# Tuning an antibody Fv against a DUF2087 protein

The starting design is an antibody Fv modelled against a DUF2087 domain-containing protein from Arthrobacter terrae, of which the sequence here may be one domain. All structures and binding changes are computational predictions rather than measurements.

Target sequence: MLTGIPRNAADRDEVLAHLVIRLFGTEDVLSEPEVNRLLSTVTADVPTLRRALVDFAFLRRDRDGSLYWRTA

Starting design: VH: EVQLVQSGGGLVKPGGSLRLSCAASGITISSSATSWVRQAPGKGLEWVSVIYRLGLILYADSVKGRFTISRDNSKNTLYLQMNSLRAEDTAVYYCARNSNNPRSYRAFEYWGQGTLVTVSS VL: DIQMTQSPSSLSASVGDRVTITCRASQSINNYLNWYQQKPGKAPKLLIYAASNLQSGVPSRFSGSGSETEFTLTISSLHPDDFATYYCQQAYSVPSTTFGQGTKVEIK

Structure prediction before any mutation:
Amino acid sequence: MLTGIPRNAADRDEVLAHLVIRLFGTEDVLSEPEVNRLLSTVTADVPTLRRALVDFAFLRRDRDGSLYWRTA
Amino acid sequence: EVQLVQSGGGLVKPGGSLRLSCAASGITISSSATSWVRQAPGKGLEWVSVIYRLGLILYADSVKGRFTISRDNSKNTLYLQMNSLRAEDTAVYYCARNSNNPRSYRAFEYWGQGTLVTVSS
Amino acid sequence: DIQMTQSPSSLSASVGDRVTITCRASQSINNYLNWYQQKPGKAPKLLIYAASNLQSGVPSRFSGSGSETEFTLTISSLHPDDFATYYCQQAYSVPSTTFGQGTKVEIK
Repeated sequence: MLTGIPRNAADRDEVLAHLVIRLFGTEDVLSEPEVNRLLSTVTADVPTLRRALVDFAFLRRDRDGSLYWRTA
Repeated sequence: EVQLVQSGGGLVKPGGSLRLSCAASGITISSSATSWVRQAPGKGLEWVSVIYRLGLILYADSVKGRFTISRDNSKNTLYLQMNSLRAEDTAVYYCARNSNNPRSYRAFEYWGQGTLVTVSS
Repeated sequence: DIQMTQSPSSLSASVGDRVTITCRASQSINNYLNWYQQKPGKAPKLLIYAASNLQSGVPSRFSGSGSETEFTLTISSLHPDDFATYYCQQAYSVPSTTFGQGTKVEIK
């Protein structure tokens, strides 16, 4: 279980990159509930982690917020 | 002050191997992320590989399976083992360190002086 | 992959000239855009990070602007020390950062 996102930028990128590679396929296009289900396996604070993955460009989402996919 | 001093490199035939070294002072190699970035003669820059503080390693597709990044914390040194070298691997290789500042947006703040690798028959 | 295209590829300018270099991304990269200066035989030097922020120790005649897909590096008054090649870097995609092909600034 992840207890917090590192404040150090390189450490944060390491944690978030590892999670994205572990939890999401490169071709996945997921709804927010599907993203939440995957993130719930590694954190109790799903909204914070989901927001960080988008904010730091590990996930992208459409304008409606209905679909998510890996940036790379 | 921060210094990244590189060594290794040289002329090698296709299929050959070399190991590049990057010795750090003023910073600890294991305390953050350090990358290899290369520049073919007369060309732009290309990211090659990164090793992060907790040990996550990522490679560019062009070098996966042939190159291995590593570090020796007791020597404060980063390495790049290059195997099965090809002519397109000819480049100046730089070690580079990302800023730890969250506002730096993954910039490479410190660079070594570069080491030339020439792969030619 | 995110392609970065710089223009012009080279330019000739005189000391005191205002110089503008453009970098265009193949997709939006927000402001994850960094600029580097490189002199022959030397490593790149970071000038600008996050599109518009001046790196410590870099002269204030350098500035950056832009967002999303189009970015500019400006040298307000060219100095002899500024004759070099300049590269942009997108750092939006981790770890697959990519660089522009470079812009060479030469003495006229």

Residues are numbered sequentially along each chain, not by an antibody scheme. The CDR-H2 loop, from heavy-chain Tyr52 to Leu56, gathers around Glu14 on a target helix. Heavy-chain Arg53 and Arg106 form salt bridges with the nearby target residues Asp11 and Asp13, while heavy-chain Asn100 meets target Asn8 and Ala9. Light-chain Tyr32, Tyr92 and Val94 cover a patch formed by target Asp55, Ala57, Phe58 and Thr71.

Each variant is made from the running best and replaces it only by ranking higher.

## 1. Heavy-chain Leu56Asn

Leu56 rests against target Glu14 and hydrogen-bonds to it through the backbone. With asparagine here, the variant ranks lower than the starting design.

The Fv adopts a different pose, in which Asn56 hydrogen-bonds to target Glu34 and the backbone of target Val29. The nonpolar leucine probably helps seat the loop at its original site.

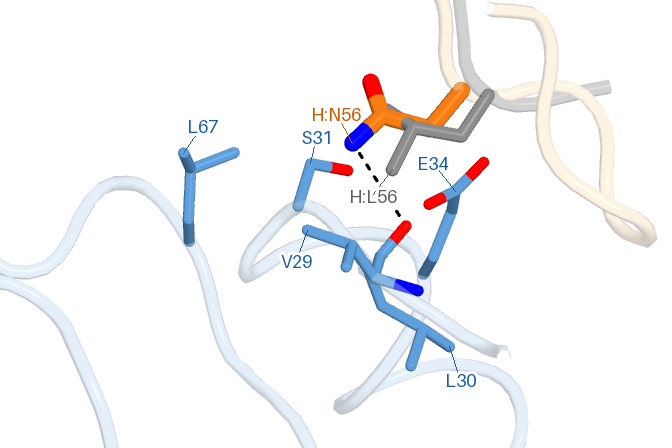
Heavy-chain Leu56Asn near target Val29 and Glu34, with the old binder laid onto the new pose (old side chain gray, new one orange, target residues blue). Each close-up shows one of several predicted models, with close polar atoms joined by dashes; only those that persist from model to model count as bonds in the text.

## 2. Heavy-chain Arg53Lys

Arg53 lies against target Asp11 and forms a salt bridge with it, while its backbone bonds to target Glu14. Lysine leaves the ranking about the same, so arginine stays.

Lys53 keeps the salt bridge and backbone bond but loses the packing, and light-chain Gln27 gains a hydrogen bond to target Arg60. The preserved positive charge appears sufficient in this setting.

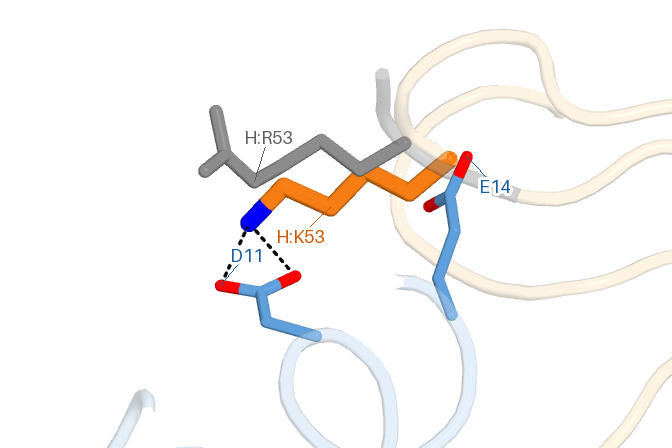
Heavy-chain Arg53Lys with target Asp11 and Glu14.

## 3. Heavy-chain Arg106Tyr

In CDR-H3, Arg106 pairs with target Asp13 and hydrogen-bonds to the backbone of target Phe56. The tyrosine variant is far less likely to bind, by the model.

The Fv can no longer be placed reliably. Neutral tyrosine cannot form a salt bridge, which suggests that the charge pair anchors the interface.

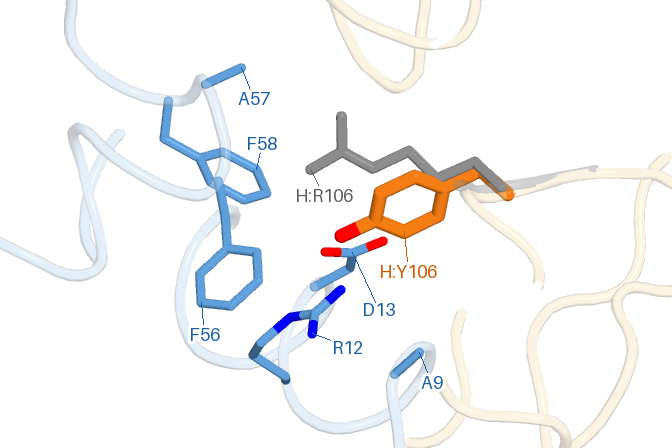
Heavy-chain Arg106Tyr laid onto the earlier design's pose, near target Asp13 and Phe56.

## 4. Heavy-chain Ser32Asn

Ser32, in CDR-H1, only grazes target Ala10. The asparagine variant outperforms the starting design in silico and becomes the running best.

Asn32 has equally little contact with Ala10, and the main changes appear in CDR-H3. Heavy-chain Tyr105 now lies against target Ala9 and Asp13 and hydrogen-bonds to target Arg12, while heavy-chain Asn100 loses its backbone bond to Ala9. The benefit may be indirect, arising from how the neighbouring loop settles.

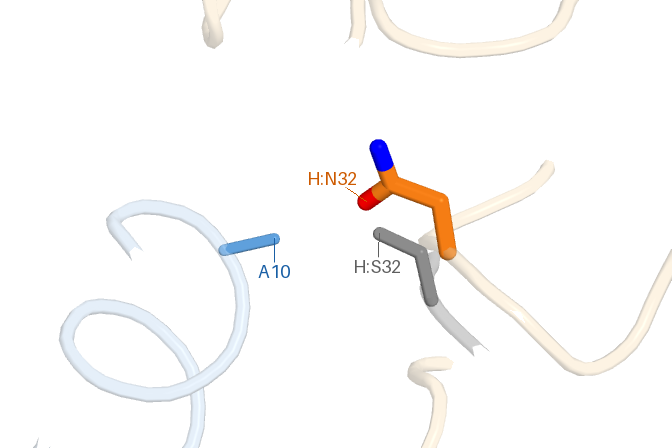
Heavy-chain Ser32Asn with target Ala10.

## 5. Heavy-chain Leu56Ile

In the running best, Leu56 touches target His18 as well as Glu14. Its isomer, isoleucine, ranks far lower.

Ile56 retains these contacts and the backbone bond, so the local contacts do not explain the drop. A hydrogen bond from light-chain Gln27 to target Arg60, present in the running best, disappears. Isoleucine branches closer to the backbone and might shift how the Fv sits. Together with the asparagine result, this suggests a need for leucine's particular shape.

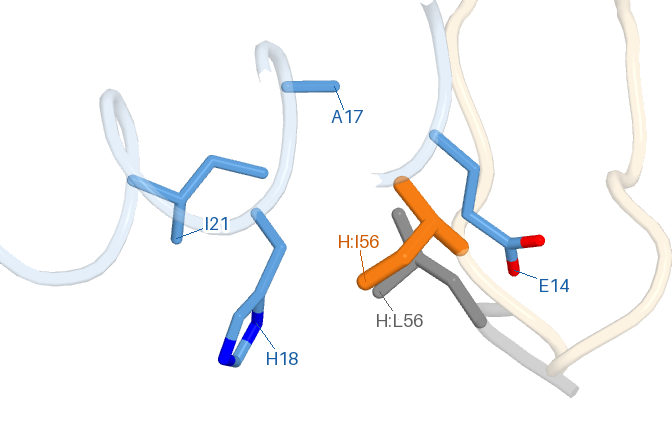
Heavy-chain Leu56Ile with target Glu14, Ala17, His18 and Ile21.

## 6. Heavy-chain Arg103Lys

Arg103 belongs to CDR-H3 but makes no lasting contact with the target. With lysine, the design is more likely to bind, by the model, and the mutation joins Ser32Asn in the running best.

Lys103 also has no consistent target partner, and heavy-chain Tyr105 loses its hydrogen bond to target Arg12. The contacts do not account for the gain.

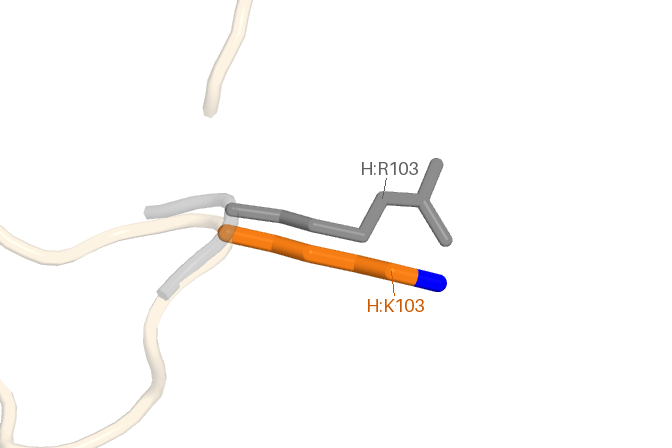
Heavy-chain Arg103Lys, with no target residue close enough to be drawn.

## 7. Heavy-chain Tyr52Gln

Tyr52 presses against target Glu14. Replacing it with glutamine makes the design underperform by a wide margin in silico.

The pose changes, and Gln52 meets target Val29 instead. A broad, rigid aromatic ring probably supports the fit around Glu14 in a way that a flexible amide side chain cannot.

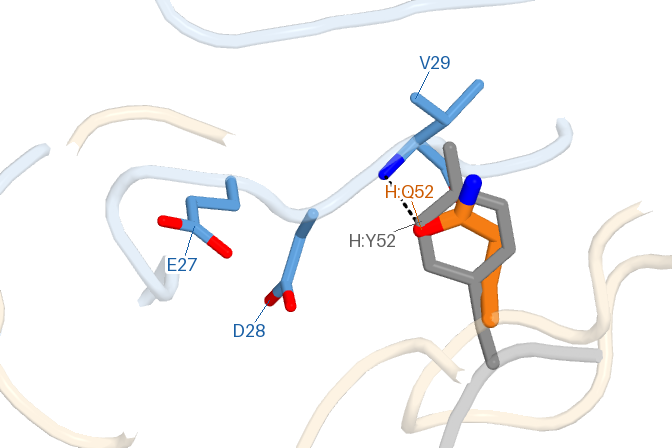
Heavy-chain Tyr52Gln near target Glu27, Asp28 and Val29, with the old binder laid onto the new pose.

## 8. Light-chain Val94Ile

Val94, in CDR-L3, makes a nonpolar contact with target Phe58. Isoleucine ranks about level with it and is not carried forward.

Ile94 keeps that contact and also reaches target Asp13. There seems to be room for the extra carbon, although nonpolar surface beside a charged residue may offer little benefit.

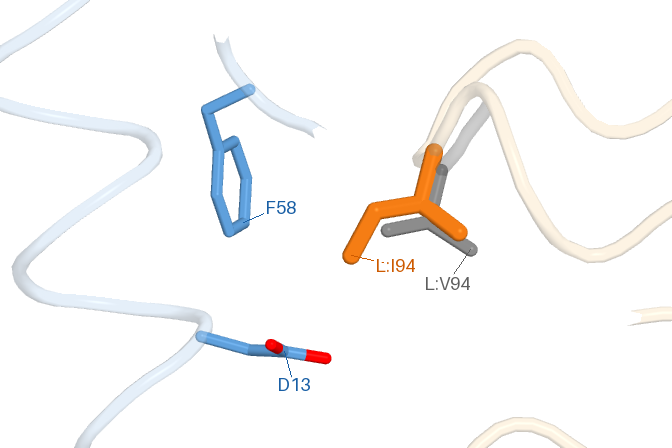
Light-chain Val94Ile with target Asp13 and Phe58.

## 9. Heavy-chain Arg106His

Histidine replaces the arginine that links target Asp13 and the backbone of target Phe56. This variant ranks far below the running best.

As with tyrosine, no dependable binding arrangement emerges. Histidine is shorter than arginine and mostly uncharged at neutral pH, so both results point to a need for reach and positive charge.

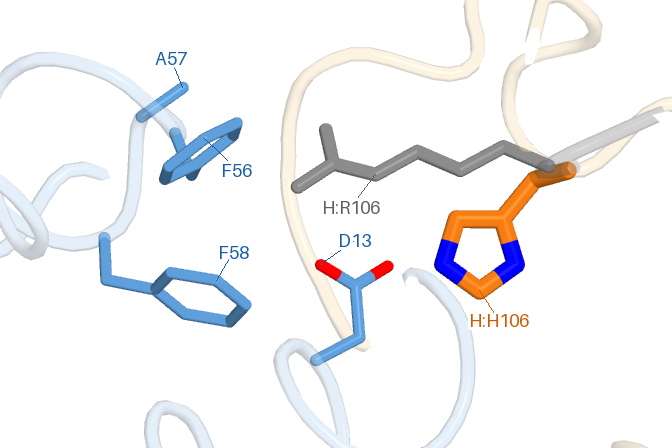
Heavy-chain Arg106His laid onto the earlier design's pose, near target Asp13 and Phe56.

## 10. Heavy-chain Gly55Thr

Gly55 contributes a backbone hydrogen bond to target Glu14. By the model, threonine here makes binding much less likely.

The position of the Fv becomes uncertain. Glycine can adopt backbone angles that are unfavorable for a β-branched residue, so threonine may distort the turn that cradles Glu14.

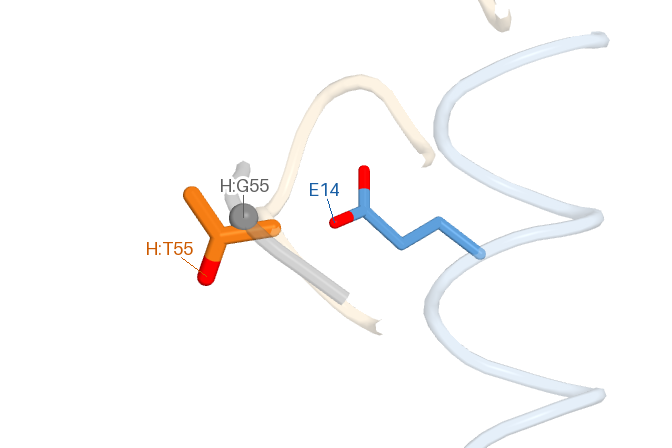
Heavy-chain Gly55Thr laid onto the earlier design's pose, near target Glu14.

## 11. Light-chain Asn31Tyr

Asn31, in CDR-L1, has no persistent contact with the target. The tyrosine variant performs much like the running best in silico, and asparagine is retained.

Tyr31 finds no regular partner either. The position probably lies too far from the target for a larger side chain to help.

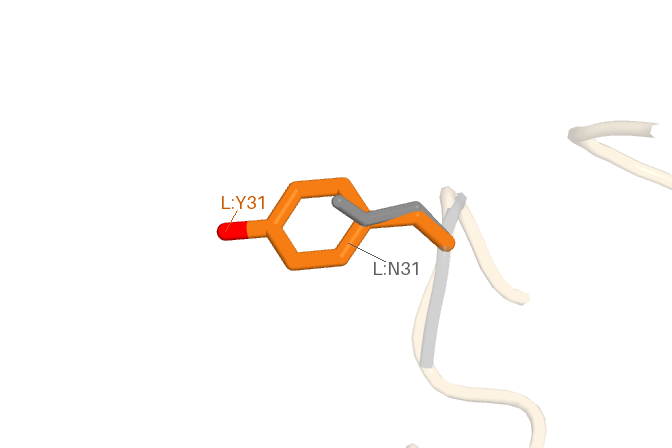
Light-chain Asn31Tyr, with no target residue close enough to be drawn.

## 12. Heavy-chain Arg53Tyr

Arg53 holds its salt bridge to target Asp11 and its backbone bond to target Glu14. Tyrosine sends the ranking sharply lower.

The model cannot settle on a pose. Lysine was tolerated here earlier, so loss of the positive charge is a likely cause, perhaps compounded by the bulky ring.

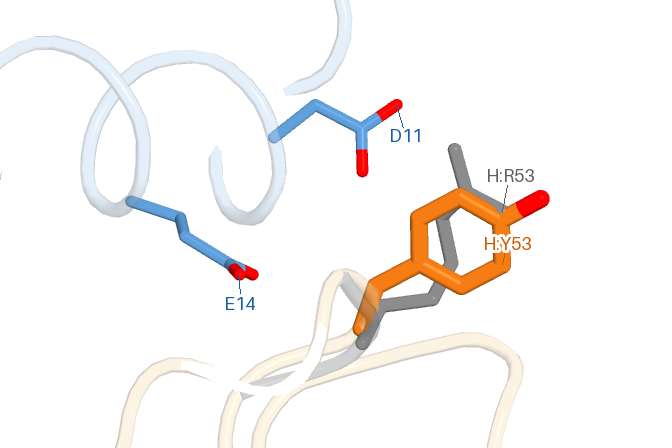
Heavy-chain Arg53Tyr with target Asp11 and Glu14.

## 13. Heavy-chain Leu54Lys

Leu54 flanks target Glu14, touching it and offering a backbone hydrogen bond. The lysine variant underperforms badly in silico.

Lys54 keeps both interactions, so the contacts leave the loss unexplained. It gains no salt bridge despite the acidic residues nearby. One possibility is that its charge is partly removed from water without a partner to compensate.

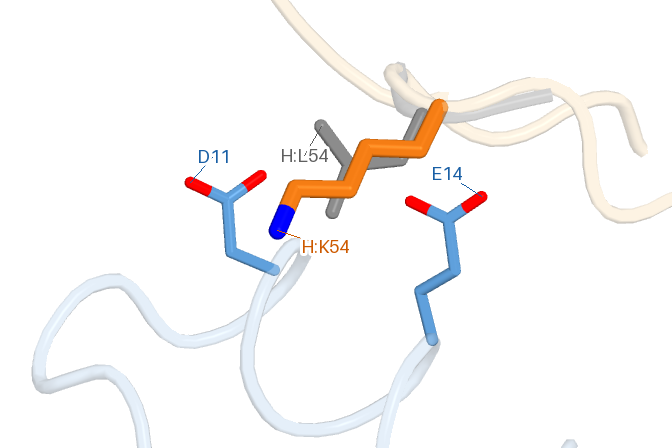
Heavy-chain Leu54Lys with target Asp11 and Glu14.

## 14. Heavy-chain Arg53Lys

This mutation now enters a design carrying heavy-chain Asn32 and Lys103, where Arg53 still engages target Asp11 and Glu14. The variant ranks lower, and arginine remains.

Lys53 preserves the salt bridge and backbone bond, leaving no lost contact to blame. The contrast with variant 2 suggests that even a conservative mutation depends on the surrounding sequence.

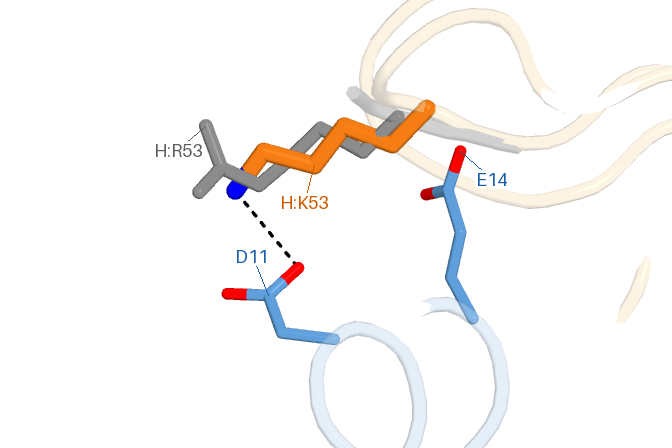
Heavy-chain Arg53Lys beside target Asp11 and Glu14.

## 15. Light-chain Val94Pro

Proline replaces the valine that leans on target Phe58. The resulting design is less likely to bind, by the model, and is set aside.

Pro94 still touches Phe58. Since isoleucine was tolerated, the cost may come from the constraint that proline's ring places on the loop backbone.

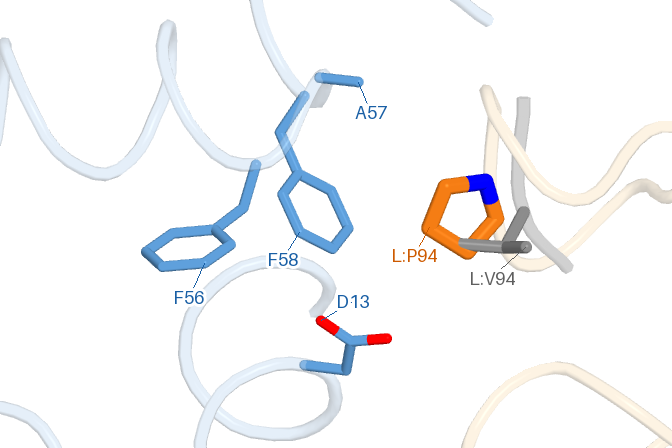
Light-chain Val94Pro with target Asp13, Phe56, Ala57 and Phe58.

## The resulting design

The overall best is variant 6, carrying heavy-chain Ser32Asn and Arg103Lys. It ranks far higher than the starting design, and its interface is predicted with confidence.

Final design: VH: EVQLVQSGGGLVKPGGSLRLSCAASGITISSNATSWVRQAPGKGLEWVSVIYRLGLILYADSVKGRFTISRDNSKNTLYLQMNSLRAEDTAVYYCARNSNNPKSYRAFEYWGQGTLVTVSS VL: DIQMTQSPSSLSASVGDRVTITCRASQSINNYLNWYQQKPGKAPKLLIYAASNLQSGVPSRFSGSGSETEFTLTISSLHPDDFATYYCQQAYSVPSTTFGQGTKVEIK

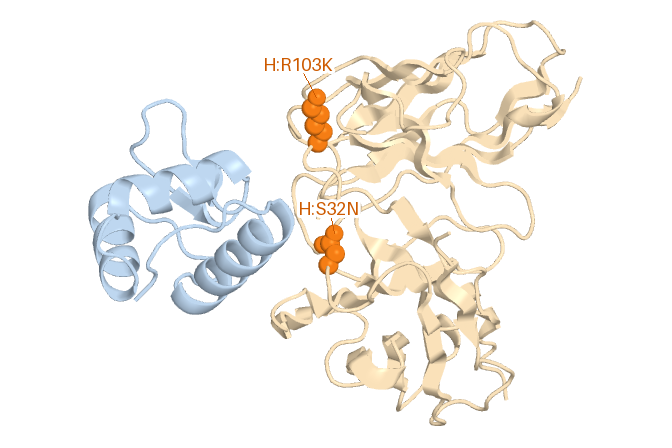
The whole final complex, with the target pale blue, the binder pale orange and the side chains that differ from the start as orange spheres.

## What this target wants from a binder

The predictions favor a binder built around the acidic helical patch of target Asp11, Asp13 and Glu14. The aspartates call for long, positively charged side chains, with arginine preferred at heavy-chain positions 53 and 106. Glu14 is held instead by the CDR-H2 backbone and by close packing. Here the model favors an aromatic heavy-chain Tyr52, leucines at 54 and 56, and glycine at 55.

Nonpolar contacts extend this core. Heavy-chain Leu56 also reaches target Ala17 and His18, and light-chain position 94 suits valine or isoleucine against target Phe58. Other predicted contacts remain untested by mutation: heavy-chain Leu58 with target Ile21, heavy-chain Tyr105 with target Ala9 and Asp13, light-chain Tyr92 with target Ala57 and Thr71, and light-chain Gln27 with target Arg60.

The predictions argue against replacing the interface arginines with rings, adding charge at heavy-chain position 54, altering the side-chain shapes around Glu14, or placing proline at light-chain position 94. They favor an intact core combined with heavy-chain Asn32 and Lys103, which improve the ranking while making little or no direct contact with the target.